Nanobody substitutions against a Hexamita inflata peptidylprolyl isomerase

A glutamine in a target loop sat at the centre of this site, with an aspartate beside it and tyrosines, arginines and hydrophobic loop residues around it. The target was a peptidylprolyl isomerase from Hexamita inflata, possibly a single domain of it, and the binder was a 114-residue nanobody. Nothing was measured: the structures were predicted, and every outcome was computed from them.

Target sequence: MNIEKKILRPGDGQHFPLRGQTITIHYTGAFTNKTVFDSSRHRNQVYRFRLGLDQTIKAFDIFYQMSLREHVVIKVPWQLAYGELGLPNVVPPKTDVMFDLELLKID

Starting nanobody: QVQLVESGGGLVQVGGSLRLSCVVSGSISGYLSIGWYRQAPGKRREMVADISRSGKIYYAGSVKGRFTISRDNAKKTSYLQMNNVKPEDTGVYYCRLNGLGEYWGQGTQVTVSS

Here is the predicted structure of the unmutated complex.
């Protein structure tokens, strides 16, 4: 199941993250009505995770298809986001979401 | 507000065992993964083990076969069982929770003596 991205700003087209690398990103997650439920930008703090370890939602595998400095928006079906469990009191079960994603650094 | 508190650190002899615990408290909406990292003096913090919400587990090569990560969701606790410890396992051990952003505990010191 593939997620299409809408490119807001193309990346460098040369440096793509690989499985096992740690990446540094900014993200903003919103419901389909555009209400934000979480944002690294609002916390003024970048977010880091290691690709390929299921540390975050499956939809973030989209970063394999993003080059350094790429900025995108994706629509995410709930199966690839927070699933049947959701995030209690924040994201309801089985809820489609959207993400604004920016790839800042690849280690 | 989410807080992570590690415990169980201390002095352990080479070849010995130690169990670390990380208790998550506060207003937690759930998490996507919880893991253990360590930092020796003058070195970078490194991932030791991670367990995802679905139960997928990762171990760093340096600890695989010696350390076991587990969790008890009812107690909101992750455990790191450290067996056959080596001098290079000495460091401050931190738990990390990945949920809405990332949260870190204060760390617990593990010192492996010969």
């Amino acid at each position: 199941m593939n997620i299409e991205k809408k490119i807001l700003r193309p990346g460098d087209g040369q440096h793509f993250p690989l499985r096992g690398q740690t990446i540094t990103i900014h993200y903003t997650g919103a419901f389909t009505n555009k209400t934000v439920f979480d944002s690294s930008r609002h916390r003024n703090q970048v977010y880091r995770f290691r690709l390929g370890l299921d540390q975050t939602i499956k939809a973030f595998d989209i970063f394999y298809q993003m080059s350094l400095r790429e900025h995108v928006v994706i629509k995410v079906p709930w199966q690839l986001a927070y699933g049947e469990l959701g995030l209690p009191n924040v994201v309801p079960p089985k809820t489609d979401v959207m993400f604004d994603l920016e790839l800042l650094k690849i280690d | 507000q989410v807080q992570l508190v590690e415990s169980g650190g201390g002095l352990v002899q080479v070849g010995g065992s130690l169990r670390l615990s990380c208790v998550v408290s506060g207003s937690i909406s759930g998490y996507l993964s919880i893991g253990w990292y360590r930092q020796a003096p003058g070195k970078r913090r490194e991932m030791v083990a991670d367990i995802s919400r679905s139960g997928k587990i990762y171990y760093a090569g340096s600890v695989k076969g010696r350390f076991t990560i587990s969790r008890d969701n009812a107690k909101k606790t992750s455990y790191l069982q450290m067996n056959n410890v080596k001098p290079e396992d000495t460091g401050v051990y931190y738990c990390r929770l990945n949920g809405l952003g990332e949260y870190w505990g204060q760390g617990t010191q593990v010192t492996v003596s010969s």

Numbering runs sequentially along each chain and follows no antibody scheme. In the starting model, the binder's CDR1 lay against target Gln55, Thr56, Ile57 and Tyr82. CDR2 reached target Arg50, Leu53, Asp54 and the stretch from Tyr82 to Gly86, while CDR3 met target Tyr27, Asp38, Tyr47, Arg48, Gln55, Leu87 and Val90. All substitutions were in the binder. Each mutant was built on and compared with the reference, meaning the best design up to that point.

1. Ser29Arg and Gly30Leu, both in CDR1, together scored far below the reference and were dropped. The original serine and glycine had only grazed the target loop around Leu87 and Pro88, and the mutant could not be placed on the target with confidence. Two bulky side chains may have crowded this edge, or CDR1 may have needed the flexibility of glycine. The effects could not be separated.

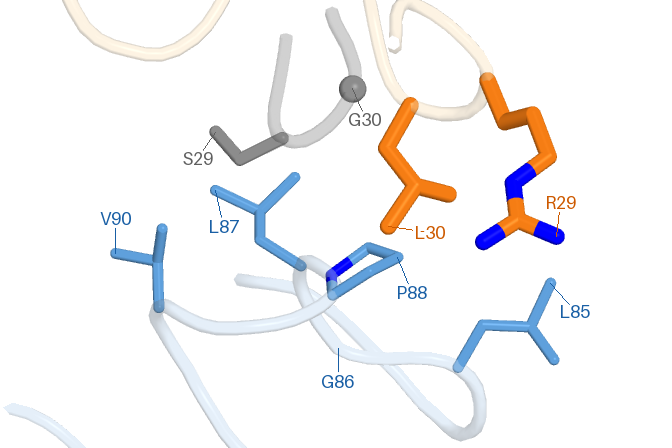
Ser29Arg and Gly30Leu beside target Leu87, Pro88 and Val90, with old side chains in gray, new ones in orange and target residues in blue. Here and below, any dashes link polar atoms that lie close in one sampled model; the description keeps to bonds found in a majority of the models.

2. Leu32Thr in CDR1 scored below the reference and was not kept. Leucine had packed against target Thr56, Ile57 and Tyr82. Threonine held only Thr56 of these, adding a hydrogen bond to the target's Gln55 backbone, while binder Asp50, Arg53 and Asn98 each lost a contact. The new bond apparently did not compensate for leaving a largely hydrophobic patch underfilled.

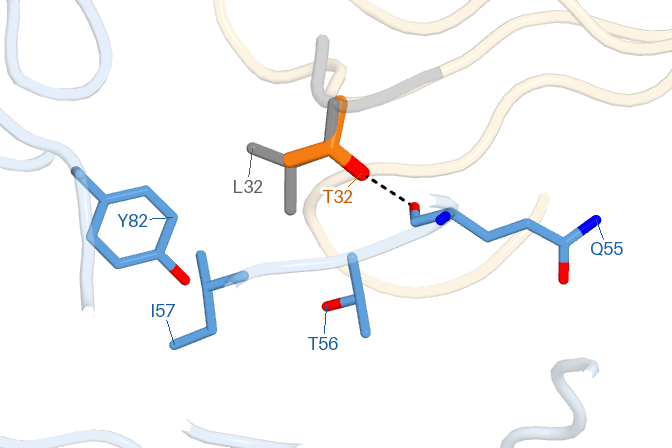
Leu32Thr with target Gln55, Thr56, Ile57 and Tyr82.

3. With Asn98Asp in CDR3, the mutant scored above the reference and replaced it. Aspartate kept the hydrogen bond and packing with target Tyr47 but lacked asparagine's bond to the target's Gln55 backbone. Binder Met47 took over from Asp50 in packing against that glutamine, and binder Glu102 gained a hydrogen bond to the target's Arg48 backbone. A carboxylate is a good acceptor for a tyrosine hydroxyl, which may have helped, as may the shifts around it.

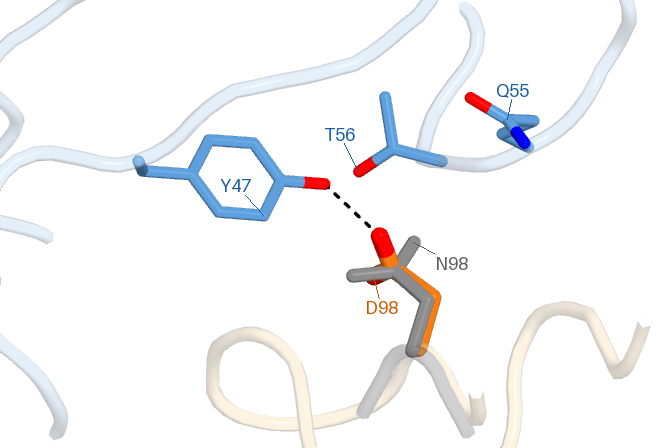
Asn98Asp with target Tyr47, Gln55 and Thr56.

4. The CDR2 pair Ser54Arg and Lys56Thr scored above the reference, and both were carried forward. The serine had made no consistent contact, while the lysine had formed a salt bridge with target Asp54. Now the arginine supplied that bridge, despite lying near the positive charge of target Lys58, and the threonine packed against and hydrogen-bonded to the same aspartate. Binder Ser52 also gained a bond to it, and binder Asp50 one to target Gln55. Binder Met47 left that glutamine, and binder Arg44 lost both a salt bridge with target Asp107 and a like-charge approach to target Arg48. The richer network around the aspartate plausibly explained the gain, though neither substitution could be credited alone.

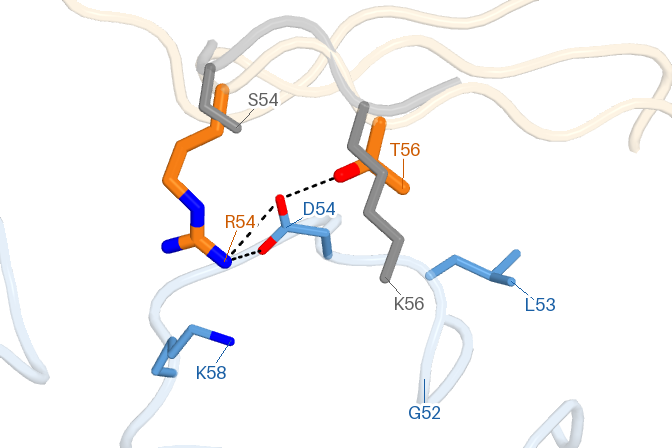
Ser54Arg and Lys56Thr with target Leu53, Asp54 and Lys58.

5. Leu32His scored far below the reference and was discarded. The leucine's packing on target Thr56, Ile57 and Tyr82 gave way to a model with no reliable binding pose. A rigid, polar ring probably suited this patch poorly, consistent with the decline seen for threonine.

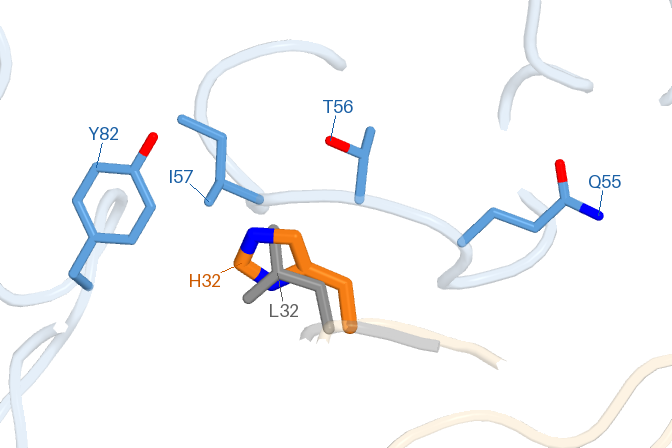
Leu32His with target Gln55, Thr56, Ile57 and Tyr82.

6. Ser52Leu in CDR2 also scored far below the reference and was set aside. Serine had rested against target Asp54 and hydrogen-bonded to it, whereas the mutant's placement was uncertain. Leucine cannot donate a side-chain hydrogen bond, and it likely needed more room than this position offered.

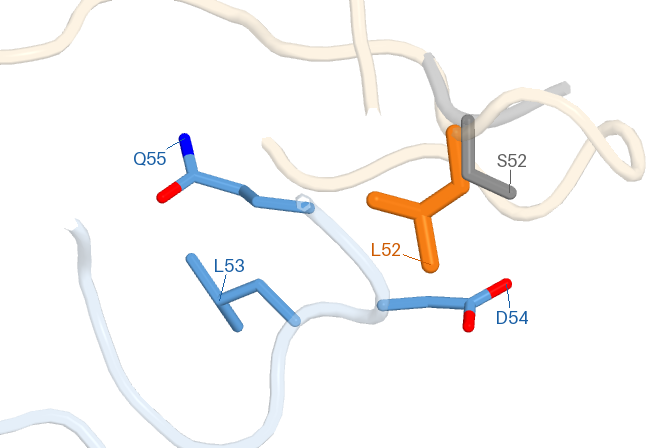
Ser52Leu, laid onto the earlier design's pose, with target Leu53, Asp54 and Gln55.

7. Combining Ser27Leu and Gly30Val in CDR1 gave a mutant that scored far below the reference, so neither was kept. Position 27 had no lasting target contact with either side chain. Valine packed on target Pro88, which glycine had only brushed, and binder Asp50 lost its hydrogen bond to target Gln55. These small changes hardly explained so large a drop. Both mutants lacking Gly30 fared badly, suggesting a role in loop shape, but each carried a second substitution.

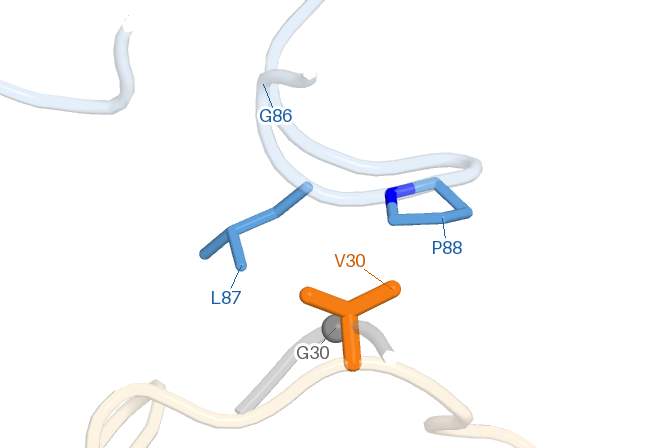
Gly30Val with target Gly86, Leu87 and Pro88.

8. Arg54Gln in CDR2 with Arg96Ser in CDR3 scored far below the reference, and both arginines were retained. Binder Arg54 had made the salt bridge to target Asp54, and Arg96 a hydrogen bond to the target's Arg48 backbone. The mutant yielded no trustworthy pose. Glutamine lacks the charge for the first contact and serine probably the reach for the second, but which loss mattered more remained unknown.

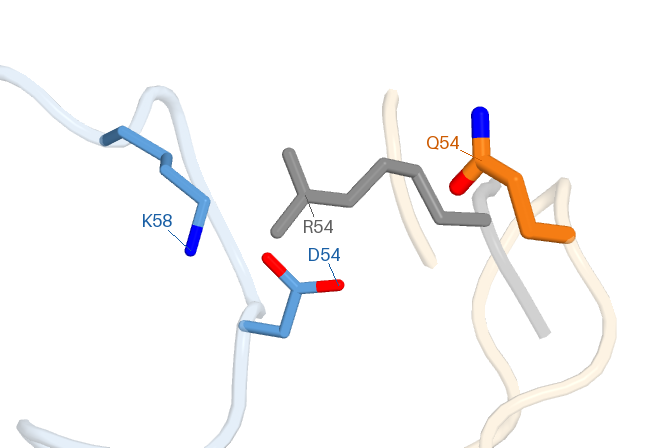
Arg54Gln, laid onto the earlier design's pose, with target Asp54 and Lys58.

9. Ser29Thr and Leu32Val together scored far below the reference and were dropped. Threonine skimmed target Pro88 just as serine had. Valine still packed on target Thr56 and Tyr82 but no longer reached Ile57. Binder Met47 also lost target Leu53, and binder Asp50 its bond to target Gln55. The shorter side chain at 32 was the likelier cause, suggesting that length mattered as well as hydrophobicity, although it was not tested alone.

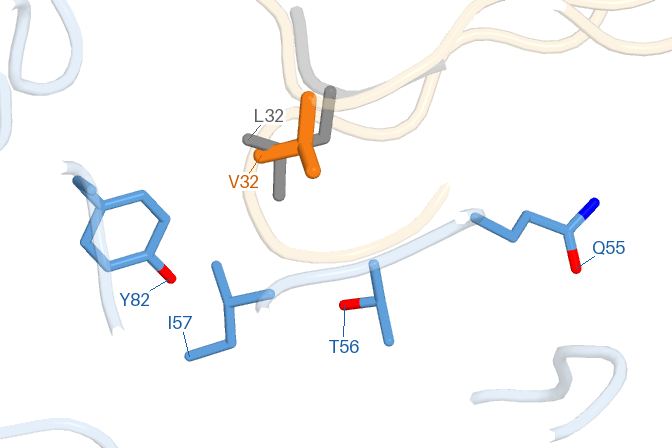
Leu32Val with target Gln55, Thr56, Ile57 and Tyr82.

10. Gly99His in CDR3 scored above the reference and took its place. Glycine had made no steady contact, whereas the histidine ring packed on target Leu87. Binder Leu100 gained a backbone hydrogen bond to target Arg43, and binder Glu102 gained packing on target Arg48. The side chain seemed to cover available hydrophobic surface and may also have steadied the loop.

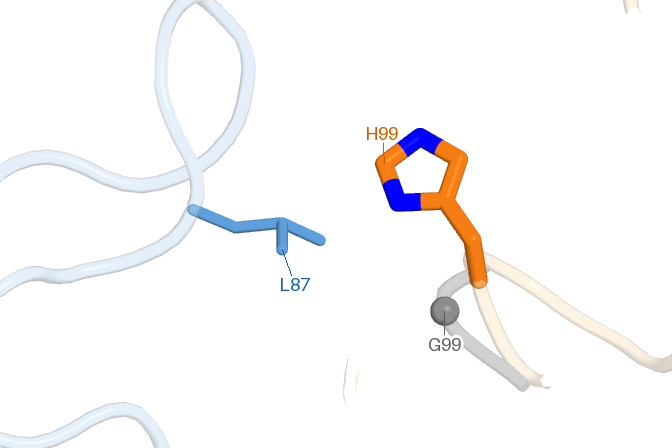
Gly99His with target Leu87.

11. Tyr58Phe in CDR2 scored about level with the reference, and tyrosine stayed. Tyrosine had packed on target Leu53, and phenylalanine did the same while also contacting target Arg50. The hydroxyl, which had hydrogen-bonded to that arginine in the starting model, appeared dispensable by this stage.

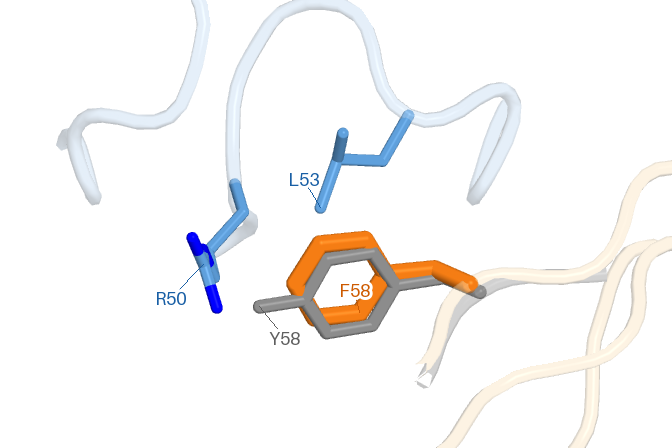
Tyr58Phe with target Arg50 and Leu53.

12. Tyr58Leu scored below the reference and was not adopted. Leucine still packed on target Leu53, but framework Met47 of the binder lost its contact with that residue. Taken with the phenylalanine result, this suggested that a broad aromatic ring supported the hydrophobic cluster better than a branched chain.

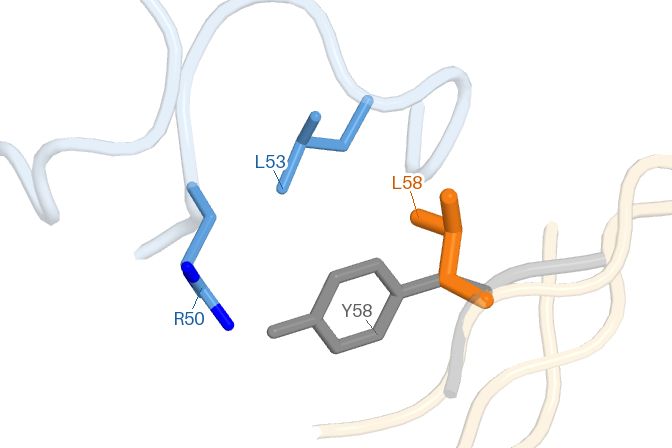
Tyr58Leu with target Arg50 and Leu53.

13. The CDR1 substitution Ser33Pro scored far below the reference and was discarded. Serine had packed against target Gln55 and hydrogen-bonded to its backbone, and with proline no dependable pose emerged. Proline has neither a hydroxyl nor a backbone NH to donate, and its ring may also have distorted the chain next to binder Leu32.

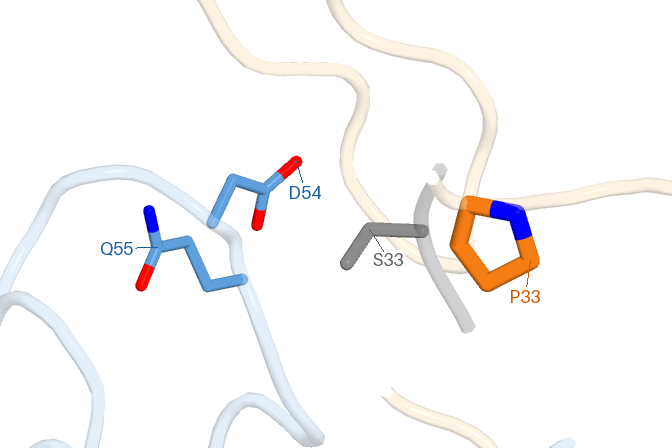
Ser33Pro with target Asp54 and Gln55.

14. Leu100Ala in CDR3 scored roughly the same as the reference, which kept its leucine. Alanine preserved packing on target Asp38 and Val90 but not the contact with Leu87 or the backbone bond to Arg43. Binder Glu102 also stopped packing on target Arg48. The contacts did not explain why these losses cost so little, but a large side chain seemed unnecessary here.

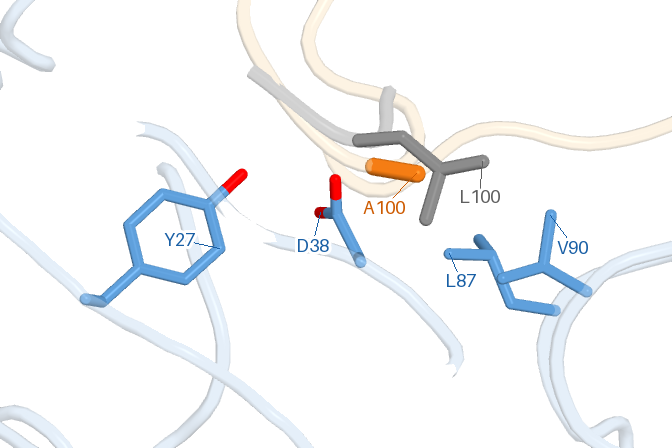
Leu100Ala with target Tyr27, Asp38, Leu87 and Val90.

15. Gly101Ala, one position along, scored below the reference and was left out. The glycine backbone had hydrogen-bonded to target Tyr27, whereas alanine only grazed target Tyr27, Arg43 and Tyr47. The backbone of binder Leu100 switched its bond from target Arg43 to Tyr27. Even a methyl group apparently shifted this closely fitted part of CDR3.

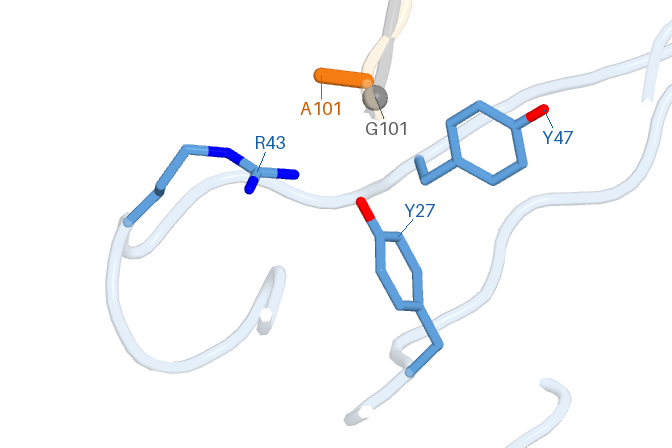
Gly101Ala with target Tyr27, Arg43 and Tyr47.

16. Ser52Lys scored far below the reference and was not kept. Serine's hydrogen bond and packing with target Asp54 were replaced by an unreliable pose, even though lysine could in principle pair with an aspartate. Since leucine had fared similarly, limited space seemed to matter more here than complementary charge.

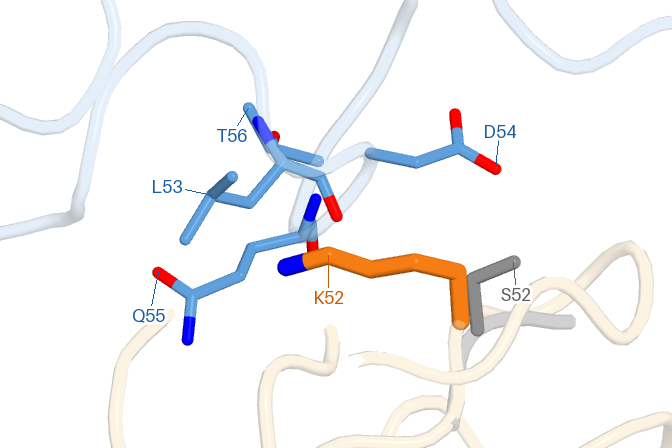
Ser52Lys, laid onto the earlier design's pose, with target Leu53, Asp54, Gln55 and Thr56.

17. Glu102Trp in CDR3 scored far below the reference, so glutamate remained. It had lain along target Tyr47 and Arg48 and hydrogen-bonded to the Arg48 backbone. The mutant could not be confidently positioned. A bulky indole may not have fitted against this strand, and it also removed a negative charge near the target's arginine.

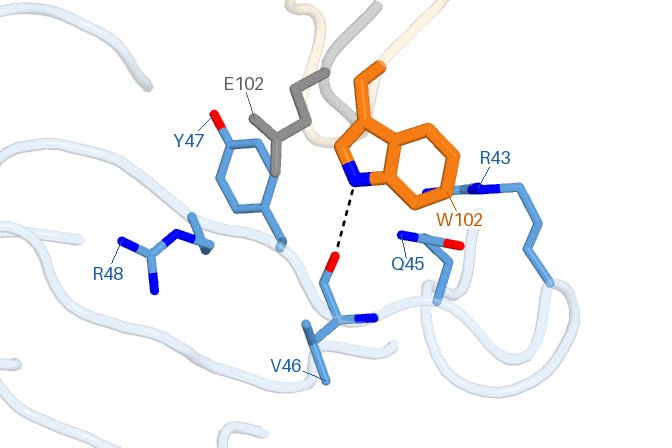
Glu102Trp with target Arg43, Val46, Tyr47 and Arg48.

18. Ser29Tyr scored on a par with the reference and was not carried forward. Tyrosine packed on target Pro88, which serine had scarcely reached, but the added contact brought no clear benefit. This edge position could evidently accept a large side chain, so bulk at 29 alone was unlikely to explain the first mutant's drop.

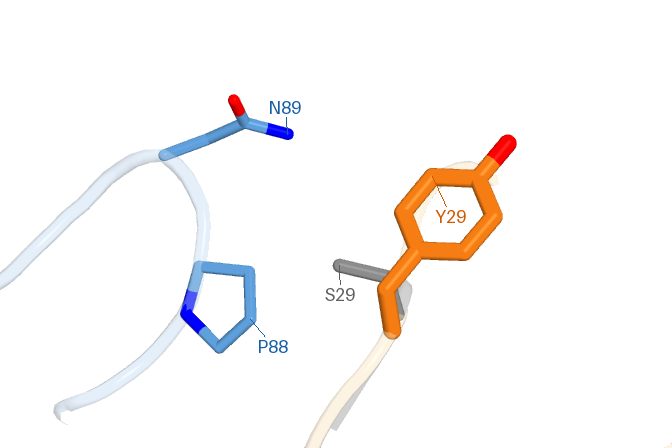
Ser29Tyr with target Pro88 and Asn89.

The best design overall was mutant 10, carrying Ser54Arg, Lys56Thr, Asn98Asp and Gly99His. It scored far above the starting nanobody, and its interface was predicted with confidence.

Final nanobody: QVQLVESGGGLVQVGGSLRLSCVVSGSISGYLSIGWYRQAPGKRREMVADISRRGTIYYAGSVKGRFTISRDNAKKTSYLQMNNVKPEDTGVYYCRLDHLGEYWGQGTQVTVSS

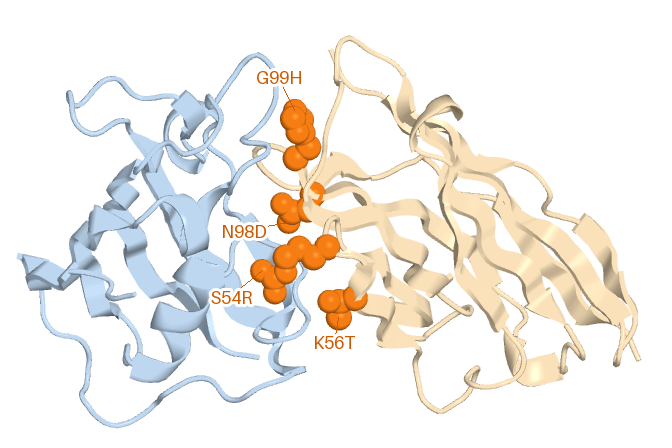
The final complex, with the target in pale blue, the binder in pale orange and side chains that differ from the start as orange spheres.

The predictions favored a binder that gripped the target loop from Asp54 to Ile57 with closely fitted side chains. Target Asp54 was best served by a small hydroxyl-bearing residue at binder 52, together with the arginine and threonine introduced jointly at 54 and 56. Binder Ser33 bonded to the target's Gln55 backbone, and binder Leu32 covered target Thr56, Ile57 and Tyr82 better than any alternative tried. An aromatic ring at binder 58 suited target Leu53.

In CDR3, the models favored aspartate at 98 against target Tyr47, histidine at 99 against target Leu87, glycine at 101 beside target Tyr27 and glutamate at 102 along target Arg48. Binder Arg53 and Arg96 bonded to the target backbone, but neither was tested alone. Binder positions 29 and 100 tolerated a change of size without gain.

The predictions argued against shorter or polar residues at binder 32, proline at 33, large side chains at 52, leucine at 58, even a methyl group at 101 and tryptophan at 102. Less certainly, they also disfavored replacing the binder's Gly30.